# Shaping a minibinder against a DUF937 protein

The target is a DUF937 domain-containing protein from Bacillaceae: MDNELKALFGSWDQALGTIISAIGSTPSSRINETLQNNLSLLGNVMQATGNALLADTIRSFNLNKIGNEIQAIGNSMVIVGLLLYENNEEKNIELSIKGNLLQALGSSLSIPELLEKNKVSIDNLYSIYGALLQTIGNSLQAISGIINLKGQQANGVNFVGSWIQAIGAVIQALMQSKK

The starting design is a 77-residue minibinder: VDFAKIKSPFLKAADSEEIYKALQRALKASKKAVKDYLANADPDDEDYDEELERLQLIVDTDATIISHIEAVFKLAN

The site is mostly helical. The target presents nonpolar side chains, including F9, L41, L42, V45, I73 and L83, among polar ones such as D13, N38, T49 and D56. The binder meets them with three helices. Nothing here is measured: all structures and outcomes are computed predictions. Each mutant is made from, and compared with, the working design, meaning the best so far.

## Mutant 1

Problem: Binder L75, in helix 3, rests against target M1 and F9. What does L75->E do?

Solution: The mutant is predicted to bind far more weakly and is dropped. It has no reliable pose, but a charged carboxylate probably suits these nonpolar neighbors poorly.

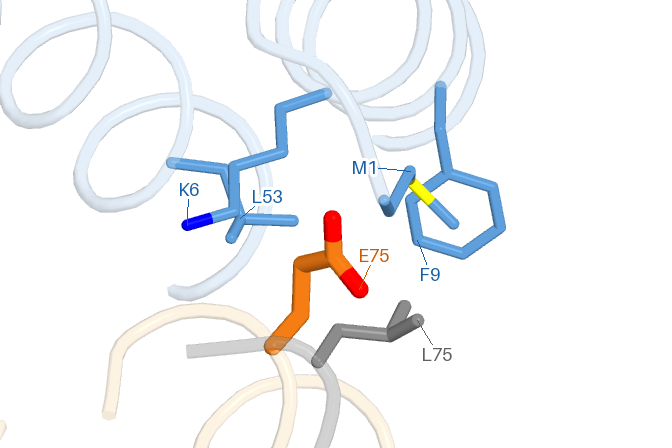
L75->E, overlaid on the earlier pose, with the old side chain gray, the new one orange, and target M1, K6, F9 and L53 blue. These views use one predicted model apiece and draw its polar contacts as dashes; the text counts only contacts that most of the models share.

## Mutant 2

Problem: Binder I69, in helix 3, lies against target V45. How does I69->W fare?

Solution: It is computed to be unfavorable, so I69 stays. Tryptophan only grazes V45, and the binder shifts, gaining contacts with target N38, L42 and L83 while its V72 leaves target L53. The ring is probably too bulky here.

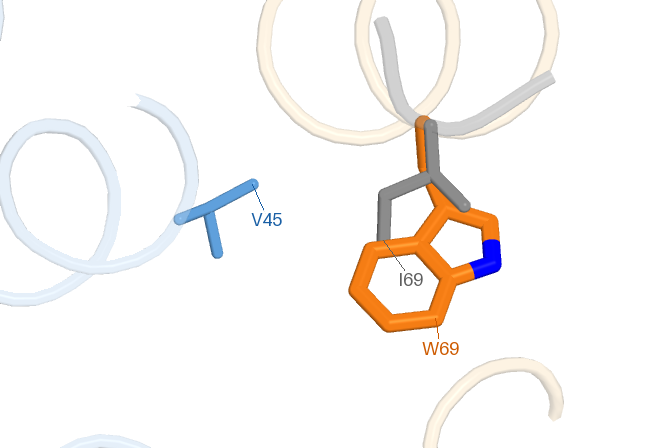
I69->W beside target V45.

## Mutant 3

Problem: Binder H68, in helix 3, hydrogen-bonds to target D13 and T49 and touches M46; the binder's terminal N77 has no steady partner. What follows from H68->Y + N77->Q?

Solution: This pair is predicted to bind more weakly and is set aside. Its placement is uncertain. Tyrosine may be unable to reproduce histidine's hydrogen bonds, though the two mutations are not separated.

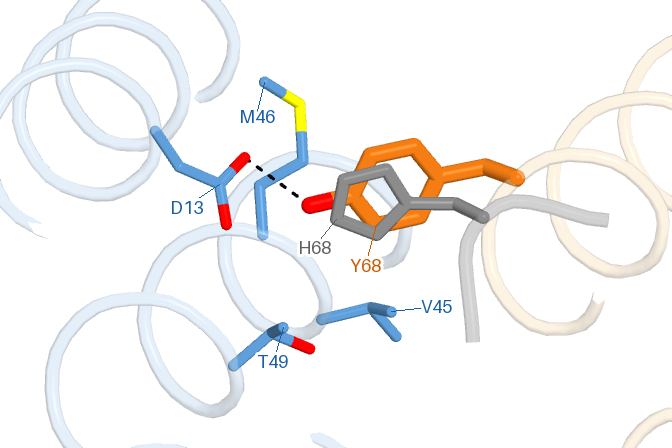
H68->Y among target D13, V45, M46 and T49.

## Mutant 4

Problem: Binder A26, in helix 2, just brushes target L83. What is the effect of A26->K?

Solution: The mutant is predicted to bind far more tightly and becomes the working design. K26 hydrogen-bonds to target N38 and lies against L41. Binder E18, A22 and the I58 backbone also gain contacts with target L84, L83 and N38, respectively. Lysine plausibly spans a gap, offering its hydrocarbon stem to leucine and its amine to asparagine.

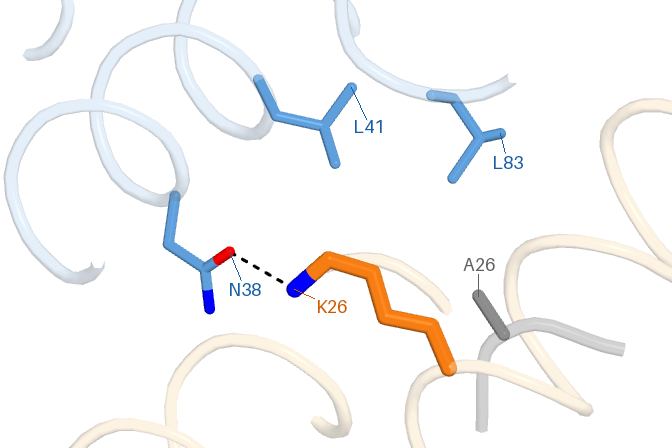
A26->K with target N38, L41 and L83.

## Mutant 5

Problem: In helix 2, binder A22 touches target L83, while binder K26 engages target N38 and L41. What does A22->W + K26->H do?

Solution: The combination is computed to be strongly unfavorable and is discarded. No dependable pose emerges. Tryptophan may crowd the interface, and histidine may lack lysine's reach; either could be responsible.

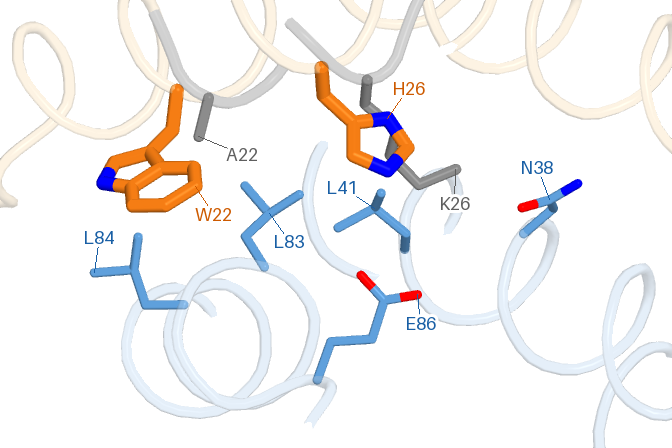
A22->W + K26->H near target N38, L41, L83, L84 and E86.

## Mutant 6

Problem: Binder E18, in helix 2, leans on target L84. How does E18->L compare?

Solution: Predicted binding is about the same, and E18 stays. Leucine also meets L84, and binder F10 picks up target I73. Glutamate's methylene groups may already supply what this contact needs.

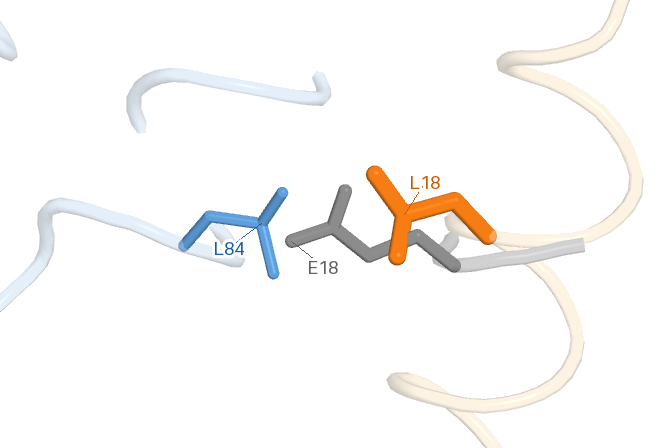
E18->L beside target L84.

## Mutant 7

Problem: Binder K26 hydrogen-bonds to target N38 and touches L41. What happens with K26->I?

Solution: The mutant is predicted to bind more weakly, so lysine remains. Isoleucine touches target L83 instead, and binder T61 also loses its packing against N38. A new salt bridge between binder R25 and target E86 does not compensate. Position 26 appears to need length and a polar tip.

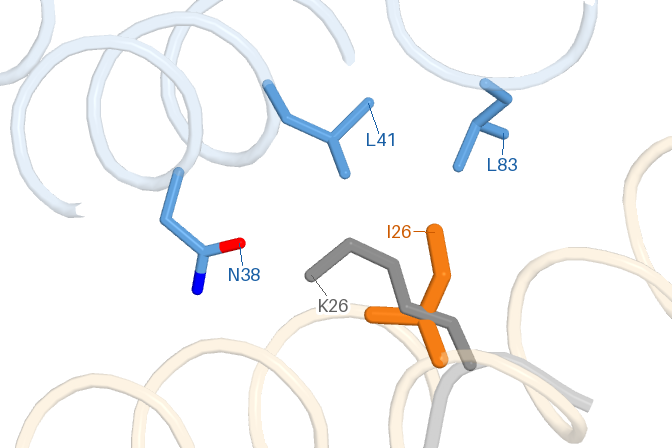
K26->I with target N38, L41 and L83.

## Mutant 8

Problem: In helix 3, binder R54 now touches target N32, and binder D62 hydrogen-bonds to target N38. How does R54->L + D62->F fare?

Solution: The pair is computed to be unfavorable and is not kept. L54 only skims the target, and F62 packs against N38 without a hydrogen bond. Binder K26 and the I58 backbone lose their bonds to N38 too, with K26 turning to target L83 and E86. Disruption of this polar network is a likely cause, though neither mutation is tested alone.

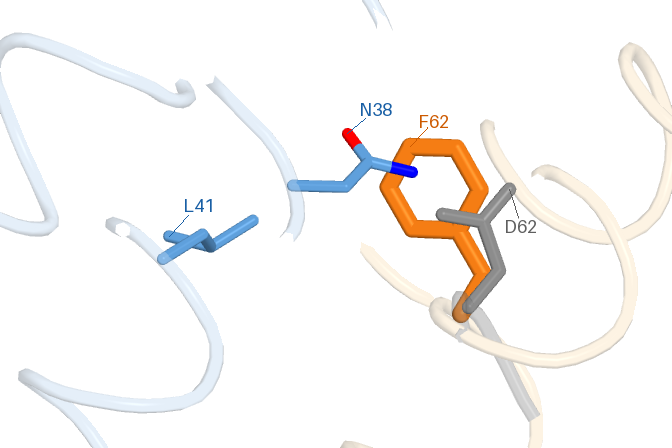
D62->F near target N38 and L41.

## Mutant 9

Problem: Binder F10, in helix 1, now contacts target A48 and T49; binder L57, in helix 3, contacts target L35. What does F10->M + L57->I do?

Solution: Together they are computed to be favorable, and both enter the working design. M10 settles against target A52, E69 and I73, while I57 keeps L35. Nearby contacts rearrange, with binder L11 now reaching T49. Flexible methionine may fit this surface better than a rigid ring, but this mutant alone cannot assign the credit.

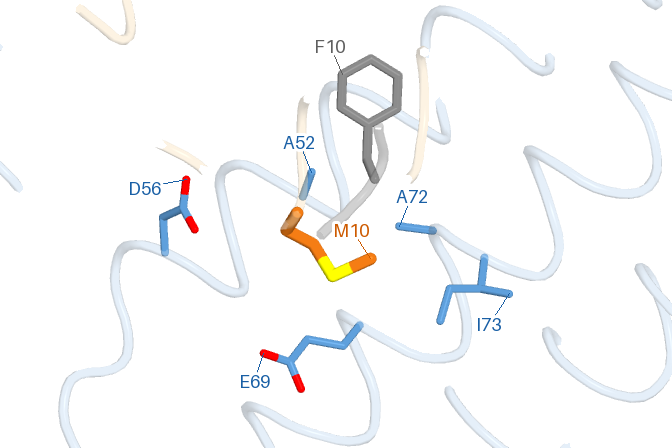
F10->M, with the old binder overlaid on the new pose, among target A52, D56, E69, A72 and I73.

## Mutant 10

Problem: Binder A14, in helix 1, hydrogen-bonds through its backbone to target S76, and binder I69 touches target V45. What follows from A14->T + I69->E?

Solution: The mutant is predicted to bind more weakly, and both mutations are dropped. The pose shifts, T14 has no lasting contact, and binder S8 loses its bond to target D56. The new glutamate still touches V45. Charge beside valine could be costly, as could branched threonine in a helix.

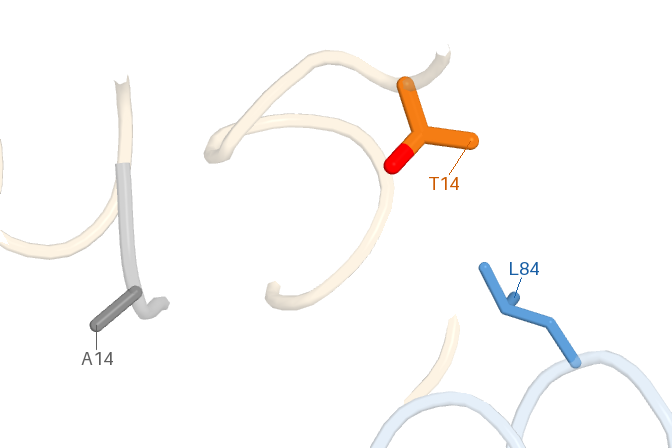
A14->T, with the old binder overlaid on the new pose and target L84 drawn.

## Mutant 11

Problem: Binder I57 sits against target L35. What does the reversal I57->L do?

Solution: It is computed to be roughly neutral, and I57 stays. Leucine makes the same contact, so either isomer seems to serve. This points to F10->M as the source of the gain in mutant 9.

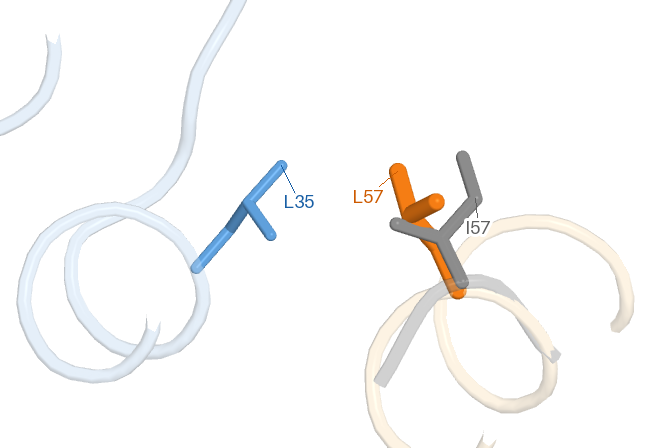
I57->L beside target L35.

## Mutant 12

Problem: Binder D15, in the loop after helix 1, lightly brushes target V45, A48, T49 and I79. How does D15->I fare?

Solution: Predicted to bind more tightly, this mutant becomes the working design. Isoleucine packs against T49. The gain probably comes from adding that contact and removing a charge from largely nonpolar surroundings.

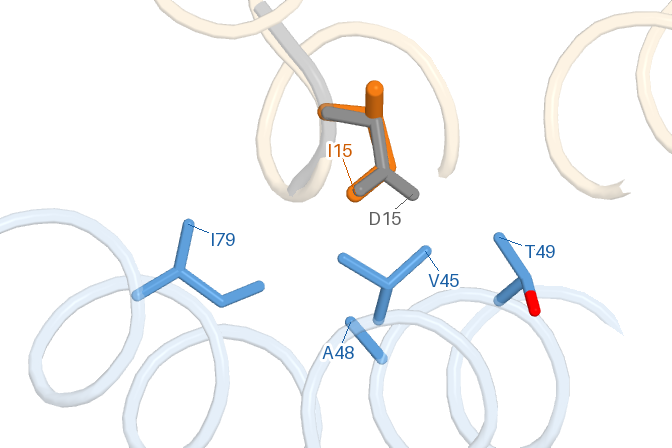
D15->I among target V45, A48, T49 and I79.

## Mutant 13

Problem: Binder T61, in helix 3, touches and hydrogen-bonds to target N38. What is the effect of T61->Q?

Solution: Computed binding hardly changes, so T61 remains. Glutamine keeps both interactions and reaches target L35, but binder D62 loses its bond to N38. The gain and loss may cancel.

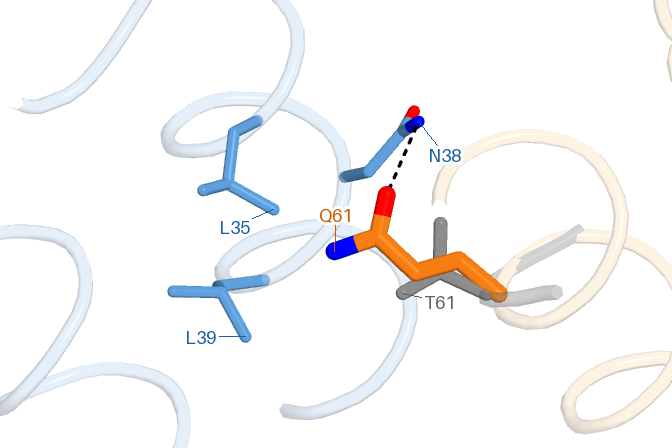
T61->Q with target L35, N38 and L39.

## Mutant 14

Problem: Binder R54 rests on N32, in a target loop. What does R54->D do?

Solution: The charge reversal is computed to be about neutral, and R54 stays. Aspartate scarcely reaches N32, and a few contacts change elsewhere. This tolerance suggests, without proving, that D62->F causes the loss in mutant 8.

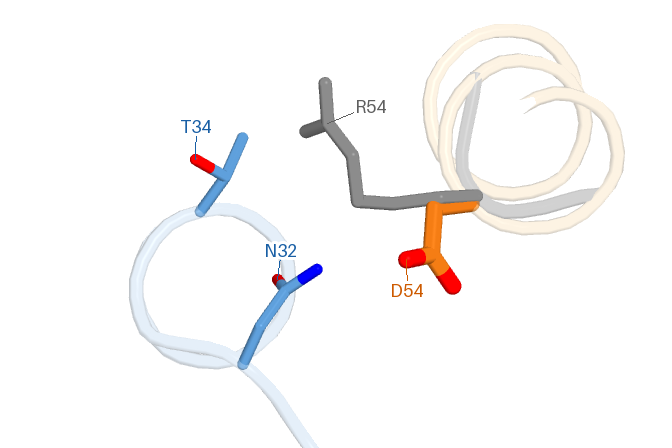
R54->D near target N32 and T34.

## Mutant 15

Problem: Binder M10 contacts target A52, E69 and I73. How does M10->T compare?

Solution: The mutant is predicted to bind about as tightly, and M10 is retained. Threonine keeps A52 and E69 but loses I73. Methionine's advantage over phenylalanine may therefore owe more to shedding the ring than to reaching I73.

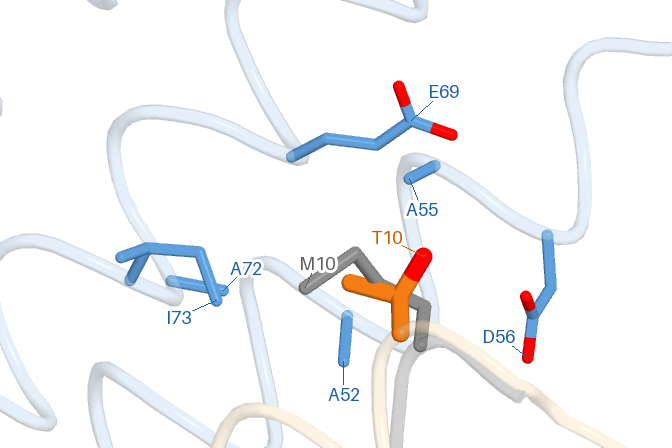
M10->T among target A52, A55, D56, E69, A72 and I73.

## What the target wants

The best design is mutant 12, which carries F10->M + D15->I + A26->K + L57->I and is predicted to bind far more tightly than the start, with a confidently modelled interface.

Its sequence is: VDFAKIKSPMLKAAISEEIYKALQRKLKASKKAVKDYLANADPDDEDYDEELERLQIIVDTDATIISHIEAVFKLAN

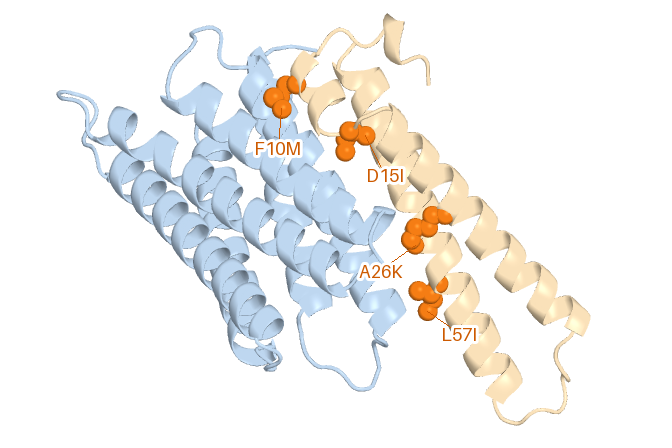
The final complex, with the target pale blue, the binder pale orange, and side chains that differ from the start as orange spheres.

The predictions favor a polar network around target N38, supplied by binder K26, T61 and D62. Position 26 gives the largest gain and prefers a long side chain with a hydrogen-bonding tip. Around this network, they favor nonpolar binder residues of moderate size: L75 against target M1 and F9, I69 against target V45, and I15 against target T49. At binder position 10, methionine or threonine is preferred to phenylalanine. Binder positions 18, 54, 57 and 61 tolerate the single mutations tried.

The predictions disfavor a negative charge at binder position 15 or 75, tryptophan at 69, and alanine or isoleucine at 26. Less certainly, since the evidence comes from paired mutations, they favor keeping binder A14 and A22 small, D62 polar, and H68 hydrogen-bonded to target D13 and T49.